A tyrosine sits beside a run of leucines on the helical face of the target, the flagellar export chaperone FliS from Ureibacillus. The binder is a 93-residue miniprotein. All structures, and every gain or loss of binding, are computed rather than measured.

Target: MQKKSAHLAYQTSSISTLSPSEVTLRLLKLCLGCLKESKHMIEVNDIEGRNRKLKKAQDIIMELMNLLDLEQEASKALLTLYEYLHHSLVEANIHKDIYKITEVEKHLKKLQKAMEEAIKLKRAKMSFNDII

Starting binder: MSRRRKEEEEEEDIFEEALEIFSTLLTIADDPEKMDEFLKNFDPKTRKELREAIEKFLKKLEEDEGKRAEFLLDFFVAIIDILIKSAKEELEE

Backbone model:
Amino acid sequence: MQKKSAHLAYQTSSISTLSPSEVTLRLLKLCLGCLKESKHMIEVNDIEGRNRKLKKAQDIIMELMNLLDLEQEASKALLTLYEYLHHSLVEANIHKDIYKITEVEKHLKKLQKAMEEAIKLKRAKMSFNDII
Amino acid sequence: MSRRRKEEEEEEDIFEEALEIFSTLLTIADDPEKMDEFLKNFDPKTRKELREAIEKFLKKLEEDEGKRAEFLLDFFVAIIDILIKSAKEELEE
Repeated sequence: MQKKSAHLAYQTSSISTLSPSEVTLRLLKLCLGCLKESKHMIEVNDIEGRNRKLKKAQDIIMELMNLLDLEQEASKALLTLYEYLHHSLVEANIHKDIYKITEVEKHLKKLQKAMEEAIKLKRAKMSFNDII
Repeated sequence: MSRRRKEEEEEEDIFEEALEIFSTLLTIADDPEKMDEFLKNFDPKTRKELREAIEKFLKKLEEDEGKRAEFLLDFFVAIIDILIKSAKEELEE
């Protein structure tokens, strides 16, 4: 309740038809794809492919962190989450730990599914302050 | 209070609302009076669910502070799910 404006952990994009949450969702889906492929590379003993896909997944999480407006309080909590996920993937790559990759996948899927549903409902009126 | 039909300020989506609630609840987590005041902005069912979500988070954190980030994720997702449920109930007539 401290903010006069009830808005923004992310900057509003004026450039595209995609909102910041939609850009975030697309990045989450790309990251999940890389993680799925990295697990397959582990299964077929493709060390180079695993490393490449895990590094790409790490880069995508860094992009998610770079999208945050750190002067907003809500962004700080989300940054903590993204830092945890990034660190977990670095550790998973160092230790070739398919279970850690699967754990990160589980977390990202929880977030991805919630965001996907939330974005579908953004037209639903959630605030009444506008009409006063 | 005047309102511009513009809504040019975007409709707030549930994800952005959840981020604001998430940040607020974390900021006031140790102040029961502020918590009660904030939660009164929500209907009784949503208020109860949000209170349960933060209480669960705090209990888990007390038990294992080393998993703070995982508990933060579960808490944030819980907030999103609570808001989705509320929005769907308002749409079902």

Substitutions are always in the binder, and the residues it touches belong to FliS.

## Mutant 1

Q: Binder E11 grazes FliS K122 and R123, N41 has no steady partner, and K88 salt-bridges E117 and touches L121. Do E11I, N41P and K88M improve or spoil binding?

A: They are predicted to spoil it badly. The pose shifts, and M88 keeps L121 but loses the salt bridge. Proline may also disturb helix 2, though neither effect is isolated.

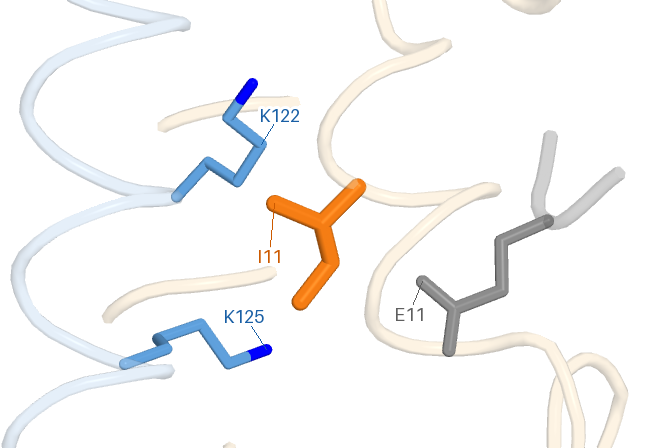
E11I beside FliS K122 and K125, with the old side chain gray, the new orange and target residues blue. The close-ups each come from a single predicted structure, whose polar contacts are dashed; only those that persist from model to model count as bonds in the text.

## Mutant 2

Q: Binder E11 is peripheral, F76 rests on FliS L78 and L111, and I84 on E117, A118 and L121. Could E11L, F76L and I84P boost binding?

A: No, predicted binding drops sharply, and no reliable pose emerges. Proline within helix 4 is a plausible cause.

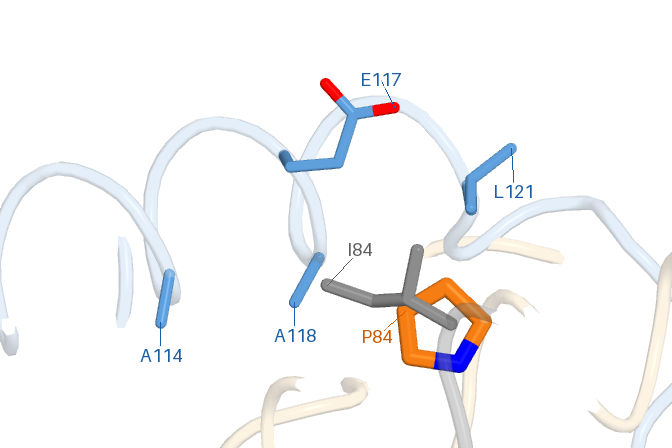
I84P near FliS E117, A118 and L121.

## Mutant 3

Q: Binder A69 lies against the tyrosine, FliS Y84. What does A69K do?

A: It greatly impairs modelled binding. K69 still meets Y84, but the pose shifts and binder E70 loses that ring. Positive charge may suit this spot poorly.

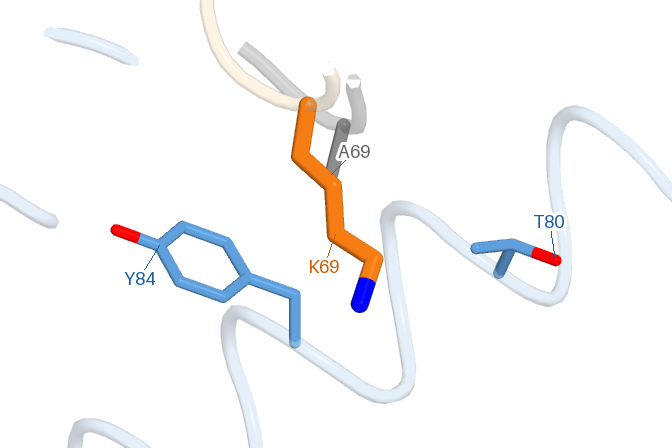
A69K beside FliS T80 and Y84.

## Mutant 4

Q: Binder E70 touches FliS Y84 and hydrogen-bonds to H107, near the like-charged E103. Is binding lost with E70S?

A: Yes, predicted binding declines. The pose shifts and S70 only brushes H107, suggesting that glutamate's contacts outweigh its repulsion.

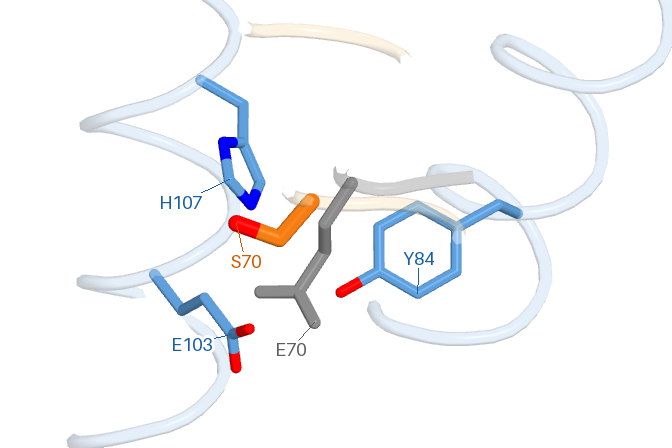
E70S with FliS Y84, E103 and H107.

## Mutant 5

Q: Binder S23 nestles against FliS A74 and hydrogen-bonds to its backbone. What consequence does S23R have?

A: Computed binding becomes much weaker, with no dependable pose. Arginine is probably too large for so close an approach.

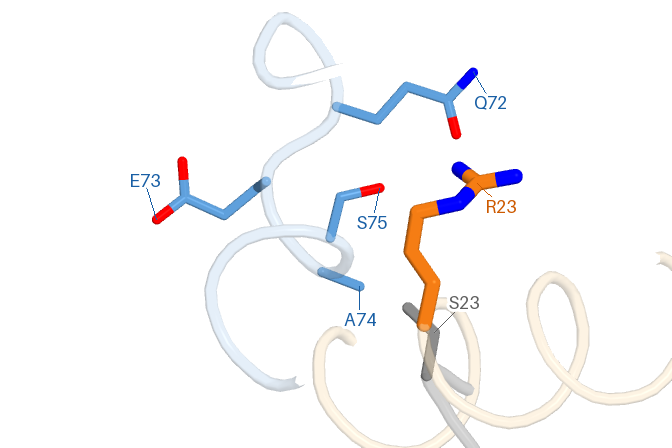
S23R near FliS E73 and A74.

## Mutant 6

Q: Binder S23 meets FliS A74, D74 salt-bridges K110, and I80 covers A114. Do S23P, D74E and I80E help or harm binding?

A: They are predicted to harm it severely, leaving the pose uncertain. A helical proline or a charge on a nonpolar patch could be responsible.

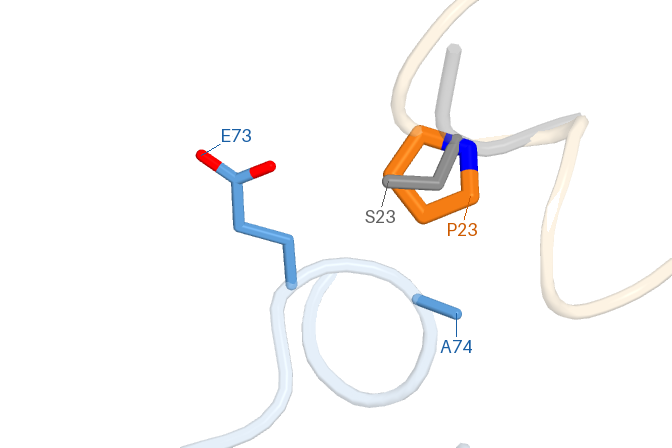
S23P beside FliS E73 and A74.

## Mutant 7

Q: Binder R3, in a loop, touches FliS I131, while L83 has no steady partner. Could R3L and L83N boost affinity?

A: No, expected affinity falls steeply, and no trustworthy pose is found. The contacts do not explain this, though L83 might support the binder's fold.

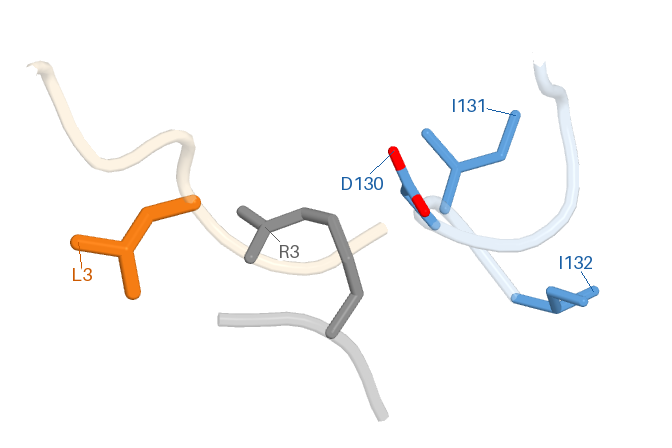
R3L near FliS D130, I131 and I132.

## Mutant 8

Q: Binder E20 makes no lasting contact, I80 covers FliS A114, and K88 pairs with E117. What do E20T, I80E and K88G do?

A: They greatly impair predicted binding, and the pose is unresolved. Burying a charge at position 80 is again suspect, as is removing the salt bridge.

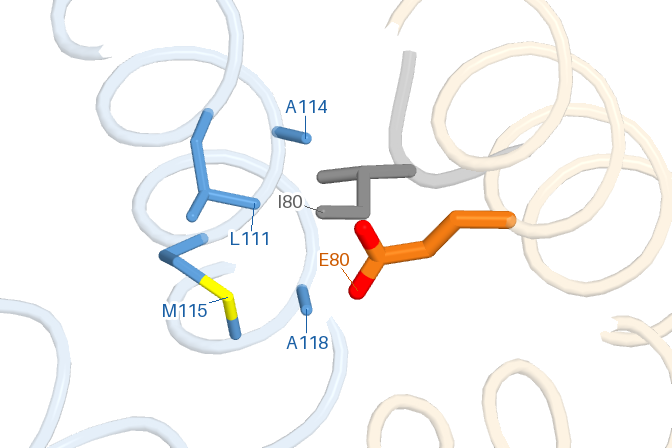
I80E among FliS L111, A114, M115 and A118.

## Mutant 9

Q: In helix 4, L73 touches FliS L81 and H107, I84 touches E117, A118 and L121, and L91 grazes L121. Is binding lost with L73M, I84T and L91M?

A: No, predicted binding is gained, and all three carry forward. In a shifted pose, M73 adds L111, T84 keeps only E117, and M91 lies on L121, A124 and K125. The flexible methionines may fit better, but no substitution can be credited alone.

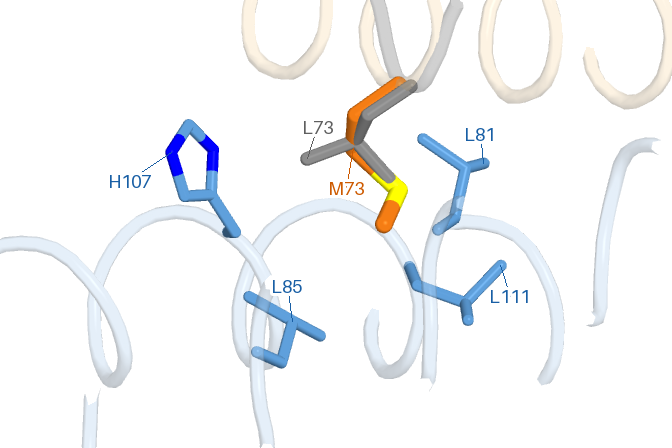
L73M among FliS L81, L85, H107 and L111.

## Mutant 10

Q: Binder S23 now hydrogen-bonds to the FliS E73 backbone, A69 meets Y84, and D74 pairs with K110. What follows from S23V, A69F and D74G?

A: Modelled binding becomes far weaker, without a credible pose. Lost polar bonds or crowding by phenylalanine may contribute.

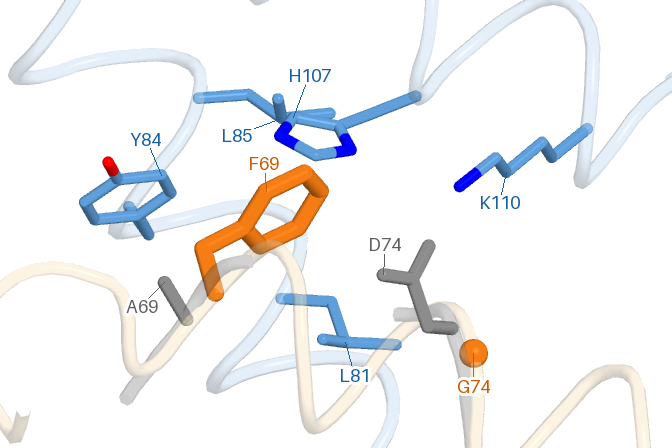
A69F and D74G near FliS Y84, H107 and K110.

## Mutant 11

Q: Binder D74 pairs with FliS K110, D81 skims A114, and K88 touches L121. Do D74Q, D81E and K88F improve or spoil binding?

A: They are predicted to spoil it badly. E81 and F88 keep the old contacts, but Q74 scarcely reaches K110, so the missing salt bridge is a likely contributor.

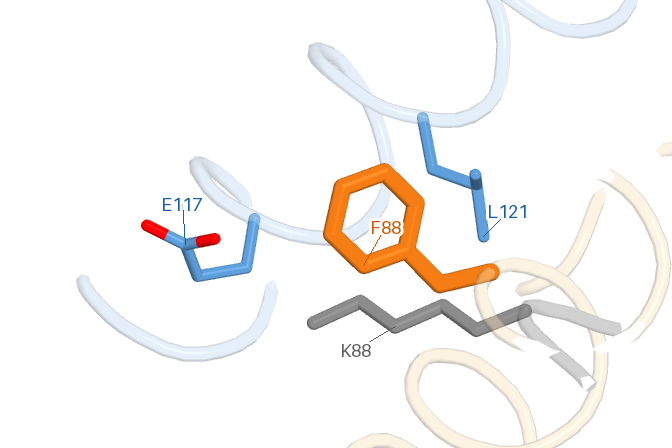
K88F beside FliS E117 and L121.

## Mutant 12

Q: Binder F15 contacts FliS S21, L78 and M115, and M91 contacts L121, A124 and K125. Could F15I and M91A boost binding?

A: No, predicted binding stays about level, and neither is kept. I15 trades L78 for A118 and I119, while A91 loses its partners. The effects may cancel.

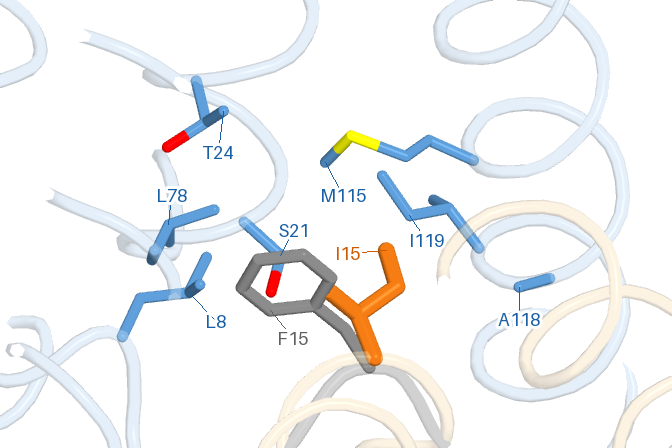
F15I among FliS S21, L78, M115, A118 and I119.

## Mutant 13

Q: Binder A69 still rests on FliS Y84. What does A69M do?

A: It enhances computed binding and joins the best design so far. M69 reaches T80 and L81 as well as Y84, probably benefiting from length without lysine's charge.

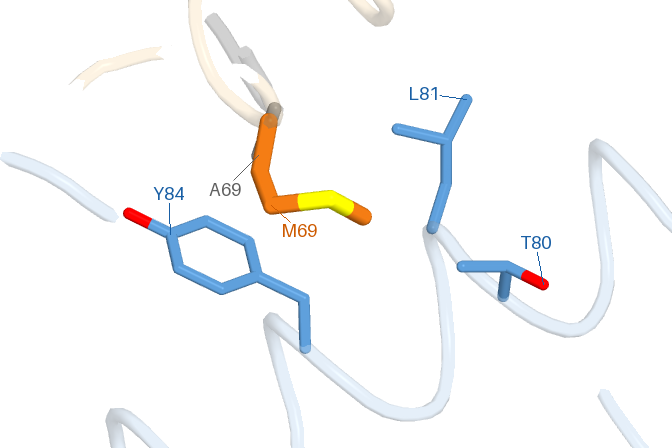
A69M with FliS T80, L81 and Y84.

## Mutant 14

Q: Binder I21 has no steady partner, while M69 spans FliS T80, L81 and Y84. Is binding lost with I21V and M69G?

A: No, predicted binding is gained, and both are kept. G69 only grazes Y84, but the pose shifts: binder E10 gains a backbone hydrogen bond and salt bridge with K125, and E11 settles against R123. This rearrangement may repay the lost packing, and either substitution could drive it.

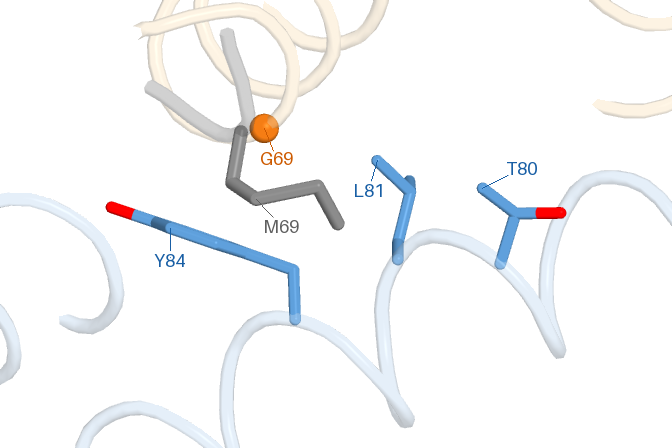
M69G with FliS T80, L81 and Y84.

## Mutant 15

Q: Binder G69 lightly brushes FliS Y84. What consequence does G69K have?

A: Predicted binding becomes much weaker. K69 meets T80 and Y84, but the binder moves and E10 loses its bonds to K125. Since methionine is tolerated in mutant 13, charge is a likelier cause than size alone.

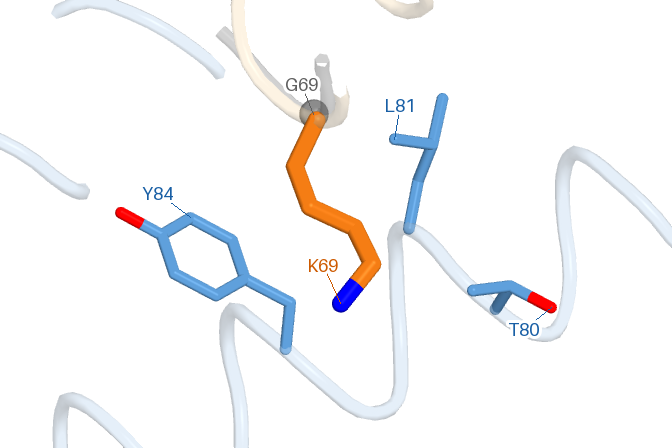
G69K with FliS T80, L81 and Y84.

## Mutant 16

Q: Binder F15 touches FliS M115, and M73 sits among L81, L85, H107 and L111. Do F15V and M73Y help or harm binding?

A: They are predicted to harm it greatly. V15 touches S21 and M115, while Y73 loses L85 and gains hydrogen bonds to the target backbone. Tyrosine may be too bulky or polar here, although the smaller valine could also matter.

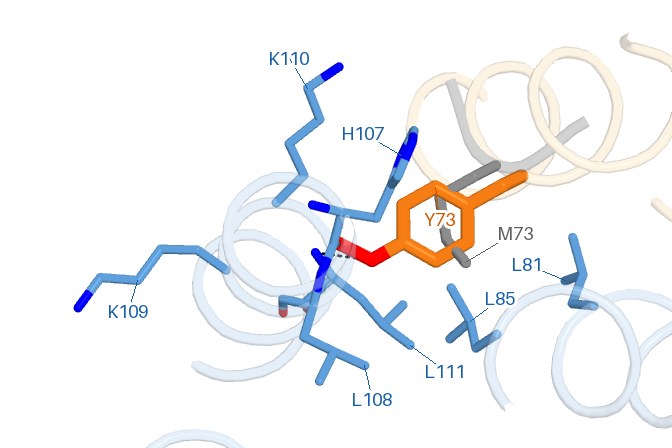
M73Y among FliS L81, L85, H107 and L111.

## Mutant 17

Q: In the binder's strand, E11 touches FliS R123, while E12 bonds backbone to backbone with R123 and touches K125. Could E11K and E12A boost binding?

A: No, modelled binding stays about level, and the best design so far stands. The contacts persist, suggesting that backbone matters more than side chains here.

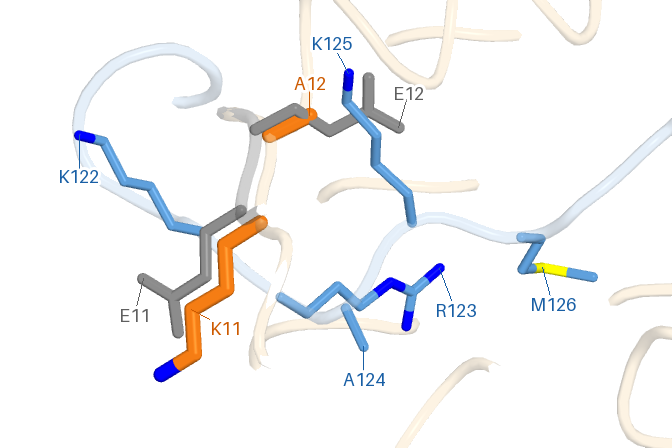
E11K and E12A alongside FliS R123 and K125.

## What FliS wants from a binder

The overall best is mutant 14, which carries I21V, A69G, L73M, I84T and L91M. It is predicted to bind far better than the start, with a confidently modelled interface.

Final binder: MSRRRKEEEEEEDIFEEALEVFSTLLTIADDPEKMDEFLKNFDPKTRKELREAIEKFLKKLEEDEGKRGEFLMDFFVAIIDILTKSAKEEMEE

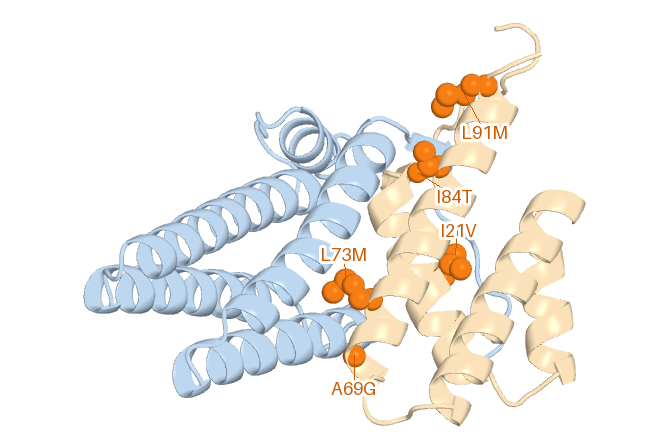
The final complex, with FliS pale blue, the binder pale orange and side chains that differ from the start as orange spheres.

The predictions favor a nonpolar core. In helix 4, binder M73, F76, V77 and I80 cover the patch around FliS L81, L111 and A114. In helix 1, I14, F15, L19 and F22 add packing, and the small S23 hydrogen-bonds to the target backbone.

Around that core, they favor glutamate at binder position 70 near FliS H107, lysine at 88 opposite E117, and backbone pairing with R123 and K125. Aspartate at 74 seems worth keeping, though it is never changed alone and its salt bridge is absent from the final model. Position 69 accepts methionine or, alongside I21V, glycine.

The clearest things to avoid are lysine at 69, arginine at 23 and serine at 70. Mutants with several substitutions also cast suspicion on helical prolines, a charge at 80 and tyrosine at 73.